# Mutational analysis of a minibinder against methylmalonyl-CoA epimerase

The target was methylmalonyl-CoA epimerase from Chloroflexota.

Target sequence: MIKKVHHVAIVVKNLDEALELYDNLFGTKPSKIETIQQQGVKAALLPMAEGGEIELLEPIDPQSSIAKFLESRGEGIHHICFEVENVDQELCTLADKGAQLIDKQGRLGLTGKVGFIHPKSTKGVLIELAQKV

Starting binder: GESRMEREIREAVAALMRGSTTAKRELLRKARSRRGLRELLRDAERLADAEPDVDAWFAYDGVIRAARRRLR

Predicted structure:
């Protein structure tokens, strides 16, 4: 069962410009800005008042997955992450329902155990499931 | 059997995966007519439906979206 939306990741061309835009329109400010070399991105985390966050991603490595997304799809939502109690159990349930999985079982991610669902099964939205460890 | 159109789509997606900034535009230019755009769209949708790799899927989807915009 989905407990909540953990985050929505949005790819942008220029992080500083996007941060200024979100501040101007919504008054949201980043709680953290960091460079994640392994993913080739600069990321800003925008917390929501009632929980959940927006994750703005700017590619810094032209060979990264995020850079390829930007070139092919443009700016926009890359994925939505749902927090679940047990990623392996949820992936198993989704496979039984006929969903196409990117990850057949959970793997260690930066924020806990994670697994991805192929966007063809979810109306073109890349879905990440995450479990706190 | 892969058709010439399917090969051209796969090659454009491979170039996009390598970081090309022109491959999508060049592919769409080769589909010069509305009939060619409809064939491109149909073949790209079929290839995307069979594609397990997420980065490649997004590249196919980008081609699909661009073809749809030109057909409107």
């Amino acid at each position: 069962m989905i407990k909540k939306v953990h985050h929505v990741a949005i790819v942008v061309k220029n992080l500083d410009e996007a941060l200024e835009l979100y501040d101007n329109l919504f008054g949201t400010k980043p709680s953290k800005i960091e460079t994640i070399q392994q993913q080739g991105v600069k990321a800003a985390l925008l917390p929501m008042a009632e929980g959940g966050e927006i994750e703005l991603l700017e590619p810094i490595d032209p060979q990264s997955s995020i850079a390829k997304f930007l070139e092919s799809r443009g700016e926009g939502i890359h994925h939505i992450c749902f927090e679940v109690e047990n990623v392996d159990q949820e992936l198993c349930t989704l496979a039984d329902k006929g969903a196409q999985l990117i990850d057949k079982q959970g793997r260690l991610g930066l924020t806990g155990k994670v697994g991805f669902i192929h966007p063809k099964s979810t109306k073109g939205v890349l879905i990440e499931l995450a479990q706190k460890v | 059997g892969e058709s010439r159109m399917e090969r051209e789509i796969r090659e454009a997606v491979a170039a996009l995966m390598r970081g090309s900034t022109t491959a999508k535009r060049e592919l769409l230019r080769k589909a010069r007519s509305r009939r060619g755009l409809r064939e491109l769209l149909r073949d790209a949708e079929r290839l995307a439906d069979a594609e397990p790799d997420v980065d490649a899927w997004f590249a196919y989807d980008g081609v699909i979206r661009a073809a749809r915009r030109r057909l409107r």

All structures and effects on binding were computed, and none was confirmed by experiment.

## Contacts with His118, Lys120 and Arg73

The binder with Asp49→Glu/Pro52→Thr was predicted to outbind the starting design and became the parent. Binder Glu49, in helix 3, kept a backbone hydrogen bond to target Lys120 but lost the salt bridge. In the following loop, Thr52 formed a backbone hydrogen bond to target His118, which proline had only grazed. Helix 4 also gained packing, so replacing the rigid proline may have improved its seating.

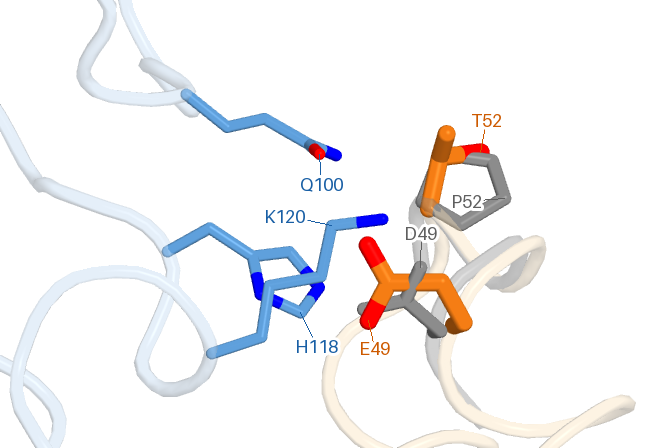
Asp49→Glu/Pro52→Thr beside target Gln100, His118 and Lys120 (blue), with old side chains gray and new ones orange. The close-ups each come from a single predicted structure, whose polar contacts are dashed; only those that persist from model to model count as bonds in the text.

Ser20→Lys/Arg65→Tyr lowered predicted binding relative to the parent. Loop residue Ser20 had brushed target Glu71, and Arg65 in helix 4 had packed against target Arg73. Neither replacement made a stable contact. That packing may have been worth more than the repulsion between the arginines cost.

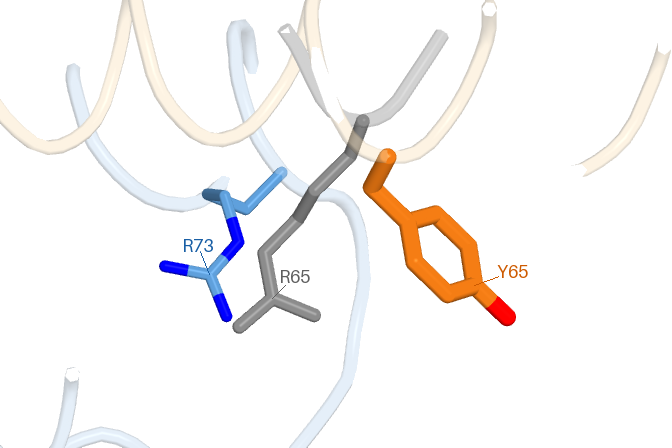
Arg65→Tyr beside target Arg73.

## Helix 4 and the Ser72 contact

When Asp53→Val/Phe58→Ile was introduced, modelled binding weakened sharply. Binder loop position 53 remained marginal to the interface. In helix 4, Phe58 had packed against target Phe69, Arg73 and Pro119, whereas isoleucine no longer reached Pro119. The shorter, branched side chain probably filled this site less well.

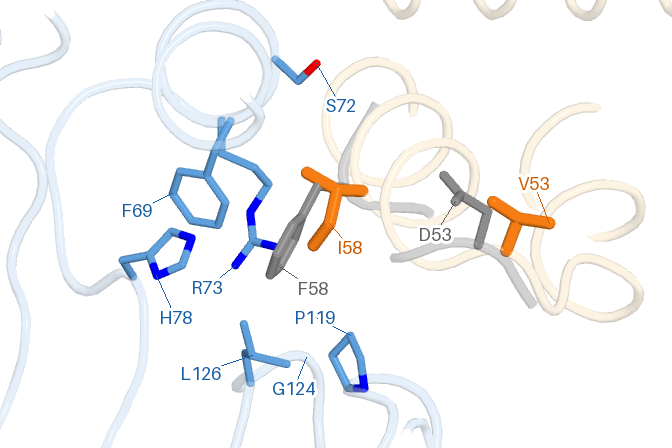
Phe58→Ile/Asp53→Val with target Phe69, Arg73, Pro119 and their neighbors.

The predicted effect of Lys24→Arg/Asp55→Ser was much weaker binding. No reliable bound arrangement emerged. In the parent, Lys24 in helix 2 donated a hydrogen bond to the backbone of target Ser72, while Asp55 in helix 4 hydrogen-bonded to target Ser65 and packed against Lys68. Either the altered donor geometry or the missing carboxylate could have been responsible.

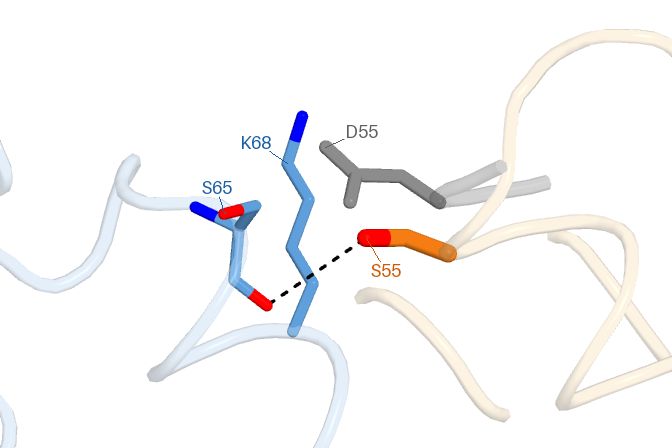
Asp55→Ser beside target Ser65 and Lys68.

After Lys24→Ala/Trp57→Gln, the binder showed a large loss in computed affinity. It again could not be placed with confidence. Alanine had no side-chain donor for target Ser72, and glutamine lacked the broad ring that Trp57, in helix 4, had laid across target His118, Pro119, Lys120 and Gly124.

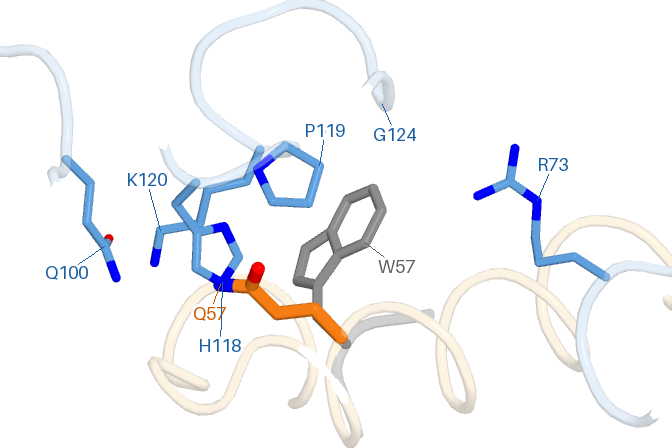
Trp57→Gln, overlaid on the parent's pose, with target His118, Pro119, Lys120 and Gly124.

The Lys24→Tyr/Ala59→Thr variant was predicted to be strongly affinity-reducing. Binder Tyr24 only skimmed target Ser72, without the hydrogen bond. Thr59 in helix 4 packed against that serine, which alanine had scarcely reached, but the added contact evidently did not compensate.

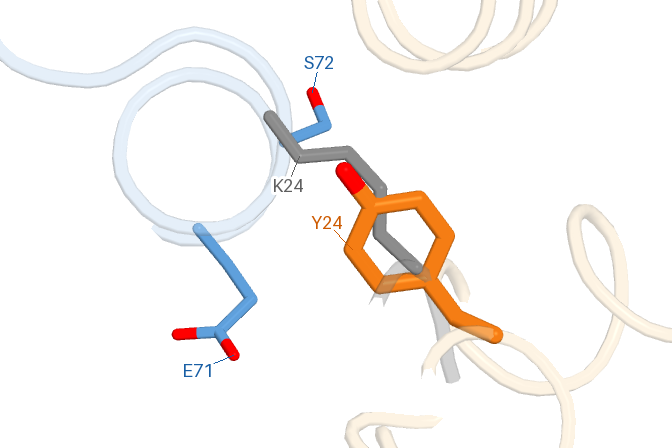
Lys24→Tyr beside target Glu71 and Ser72.

The binder with Glu49→Asp/Gly62→Ala underperformed the parent in the prediction. The restored Asp49 kept the backbone bond to target Lys120, and position 62 in helix 4 still only grazed target Ser72 and Arg73. Binder Met17, Arg18 and Thr21 lost their contacts, suggesting a shift that neither local change clearly explained.

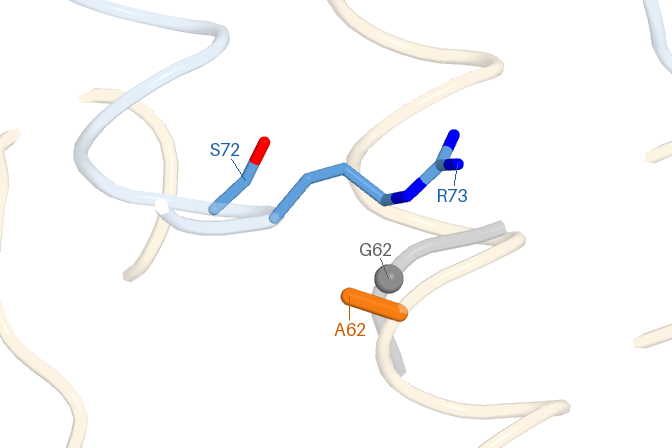
Gly62→Ala beside target Ser72 and Arg73.

Lys24→Leu/Phe58→Ile sent predicted binding far below the parent's. The model found no dependable placement. Leucine could not hydrogen-bond to target Ser72, and isoleucine again removed the aromatic ring facing Phe69, so both probably contributed.

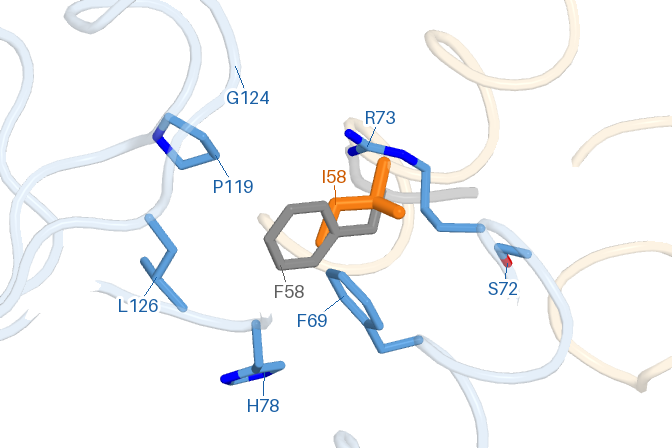
Phe58→Ile with target Phe69, Arg73, Pro119 and their neighbors.

## Around Glu71 and Ser72

With Leu16→His/Thr21→Lys introduced, modelled binding stayed about the same, and the parent was retained. His16 in helix 1 packed against target Glu71 and hydrogen-bonded to Ser72, where leucine had made only glancing contact. Loop residue Lys21 replaced packing on Glu71 with a salt bridge. Contacts lost by binder Met17, Arg18 and Asp61 may have cancelled these gains.

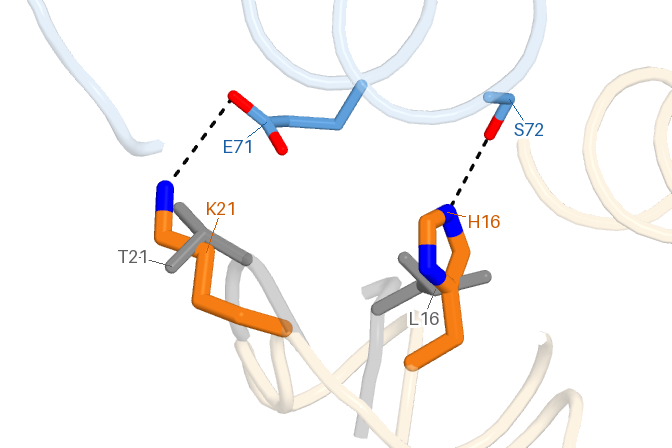
Leu16→His/Thr21→Lys beside target Glu71 and Ser72.

The expected effect of Glu2→Met/Ala59→Gly was stronger binding, and this variant became the parent. Binder position 2 made no stable contact, and position 59 stayed at the fringe of target Ser72. Binder Leu16 gained packing on Glu71, while Arg18 lost its backbone bond to Gln63. Removing a methyl group may have allowed a closer approach, but the contacts did not establish this.

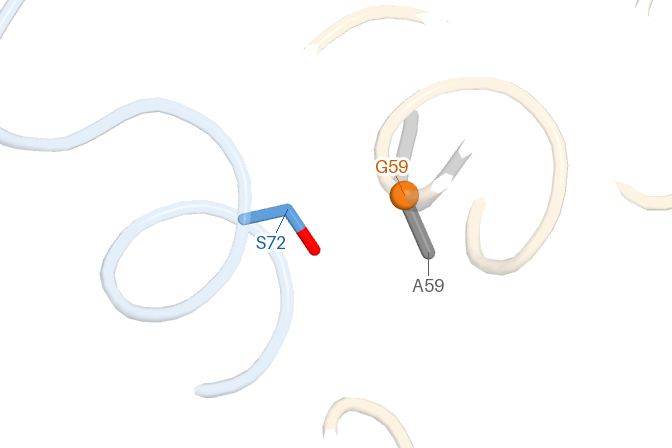
Ala59→Gly beside target Ser72.

## The Phe69 patch and its surroundings

After Glu51→Lys/Phe58→Trp, computed affinity fell steeply. Binder loop position 51 kept its backbone bond to target Lys120 but now placed a positive charge near that lysine. Trp58 retained phenylalanine's contacts and added target Leu126, yet binder Leu16 and Met17 lost their packing. The larger ring may have lifted helix 1 away.

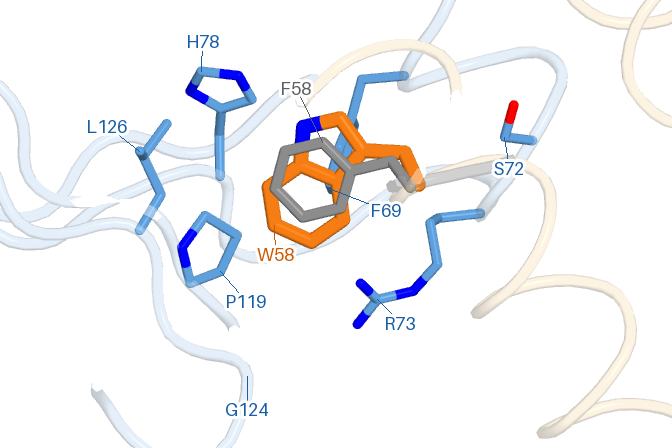
Phe58→Trp with target Phe69, Arg73, Pro119 and Leu126.

Met17→Ala/Asp61→Glu was strongly affinity-reducing in the model. Ala17 in helix 1 still packed against target Lys68, though with less surface to offer. In helix 4, Glu61 lost the salt bridge that aspartate had made with target Arg73, suggesting that the acid's length mattered as well as its charge.

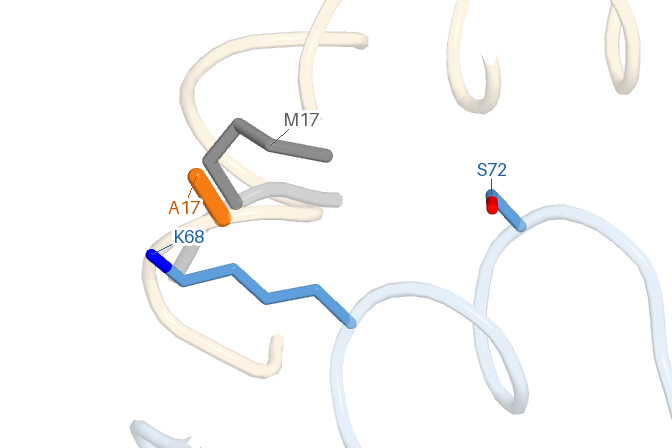
Met17→Ala beside target Lys68 and Ser72.

The binder with Phe58→Asp/Arg65→Gln was predicted to fall far short of the parent. Asp58 formed a salt bridge with target Arg73 but lost Pro119, and Gln65 gave up the packing on Arg73. Better charge matching apparently could not replace the packing, especially with a carboxylate against target Phe69.

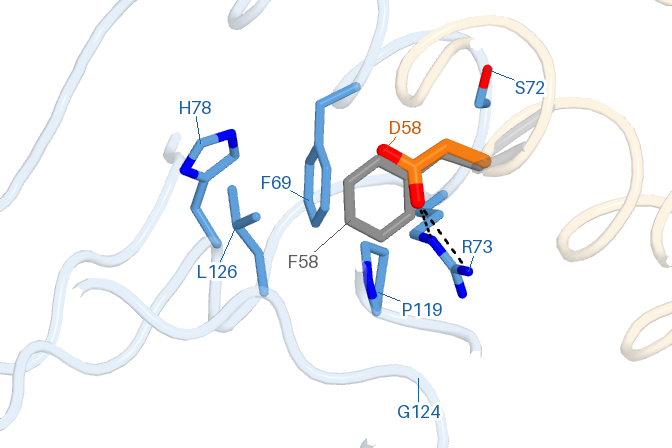
Phe58→Asp with target Phe69, Arg73 and Pro119.

Leu16→Ile/Arg29→Glu raised predicted binding, and both mutations were carried forward. Ile16 packed against target Glu71 as leucine had, and binder Arg18 regained its backbone bond to Gln63. Position 29 in helix 2 made no stable target contact, so any benefit from its charge reversal was presumably indirect.

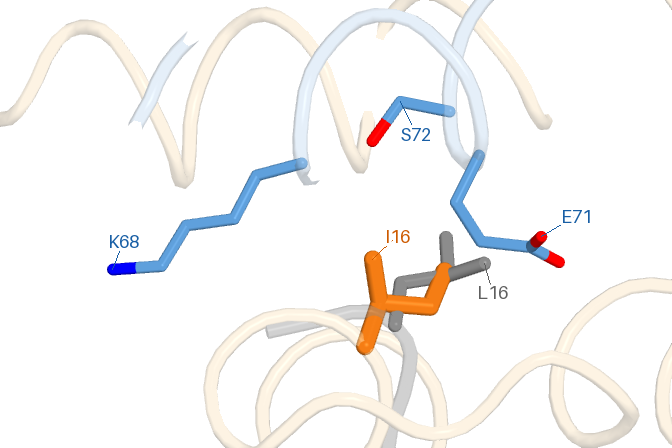
Leu16→Ile beside target Lys68, Glu71 and Ser72.

When Glu51→Phe/Val54→Ala was introduced, modelled binding weakened greatly. Binder Phe51 packed against target Gln100 but lost the backbone bond to Lys120. Val54 in helix 4 had packed against target Ile102 and Pro119, which alanine hardly reached, probably leaving a hydrophobic gap.

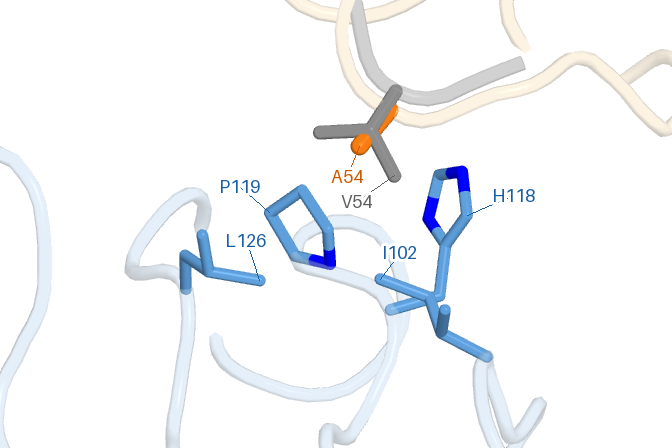
Val54→Ala with target Ile102, His118, Pro119 and Leu126.

The predicted effect of Lys24→Leu/Phe58→Trp was far weaker binding. Binder Trp58 reached the same target residues as the parent's phenylalanine, so its bulk added no partner. Leu24 lost the bond to target Ser72, and nearby binder Arg18 and Thr21 also disengaged.

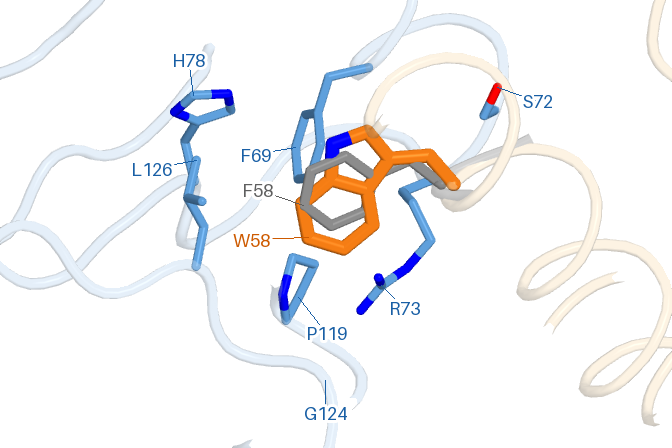
Phe58→Trp with target Phe69, Arg73, Pro119 and Leu126.

After Gly36→Asp/Val63→Leu, the binder showed a gain in computed affinity, and both mutations were kept. Neither position, in helices 3 and 4 respectively, made stable contact with the target. Binder Ile16 gained packing on target Lys68, while Thr21 left Glu71. Both replacements favor helices more than the originals and may have steadied the fold, but the contacts offered no direct explanation.

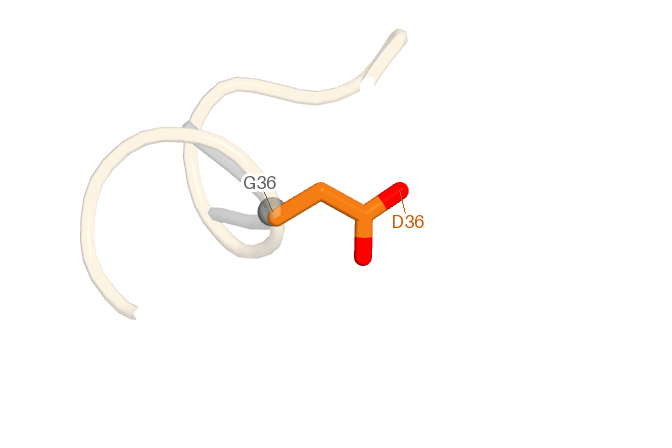
Gly36→Asp, with no target residue close enough to be drawn.

## What the target wants from a binder

The best design was predicted to bind far better than the starting one, with a confidently modelled interface. It carried Glu2→Met/Leu16→Ile/Arg29→Glu/Gly36→Asp/Asp49→Glu/Pro52→Thr/Ala59→Gly/Val63→Leu.

Final binder: GMSRMEREIREAVAAIMRGSTTAKRELLEKARSRRDLRELLRDAERLAEAETDVDAWFGYDGLIRAARRRLR

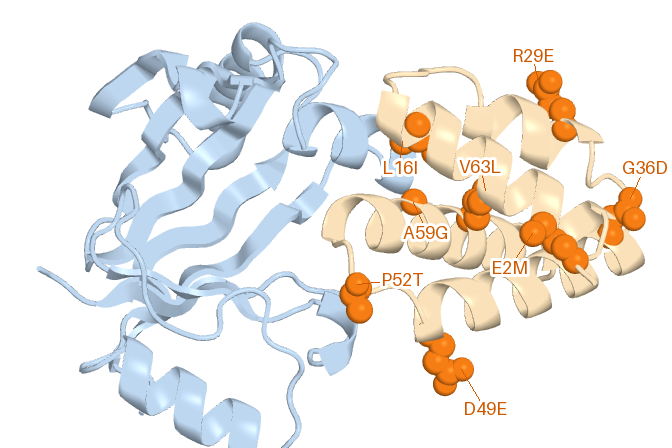
The final complex, with the target pale blue, the binder pale orange and side chains differing from the start shown as orange spheres.

Because mutations were made in pairs, the needs of single positions were inferred. The predictions favored a hydrophobic face on binder helix 4: Val54 against target Ile102 and Pro119, Trp57 across His118, Pro119, Lys120 and Gly124, and Phe58 against Phe69, Arg73 and Pro119. Short acids flanked this face, with Asp55 meeting target Ser65 and Lys68, and Asp61 pairing with Arg73.

They also favored a lysine at binder position 24 to bond with the target Ser72 backbone, and aliphatic side chains at 16 and 17 along target Lys68 and Glu71. Binder residues 49, 51 and 52 supplied backbone hydrogen bonds to target Lys120 and His118, with threonine preferred to proline at 52.

The predictions argued against replacing binder Lys24, shrinking Val54 or Trp57, altering either aspartate, or making Phe58 smaller, larger or charged. Replacing Arg65 to relieve charge repulsion brought no predicted gain, and new salt bridges did not help when packing was lost alongside them.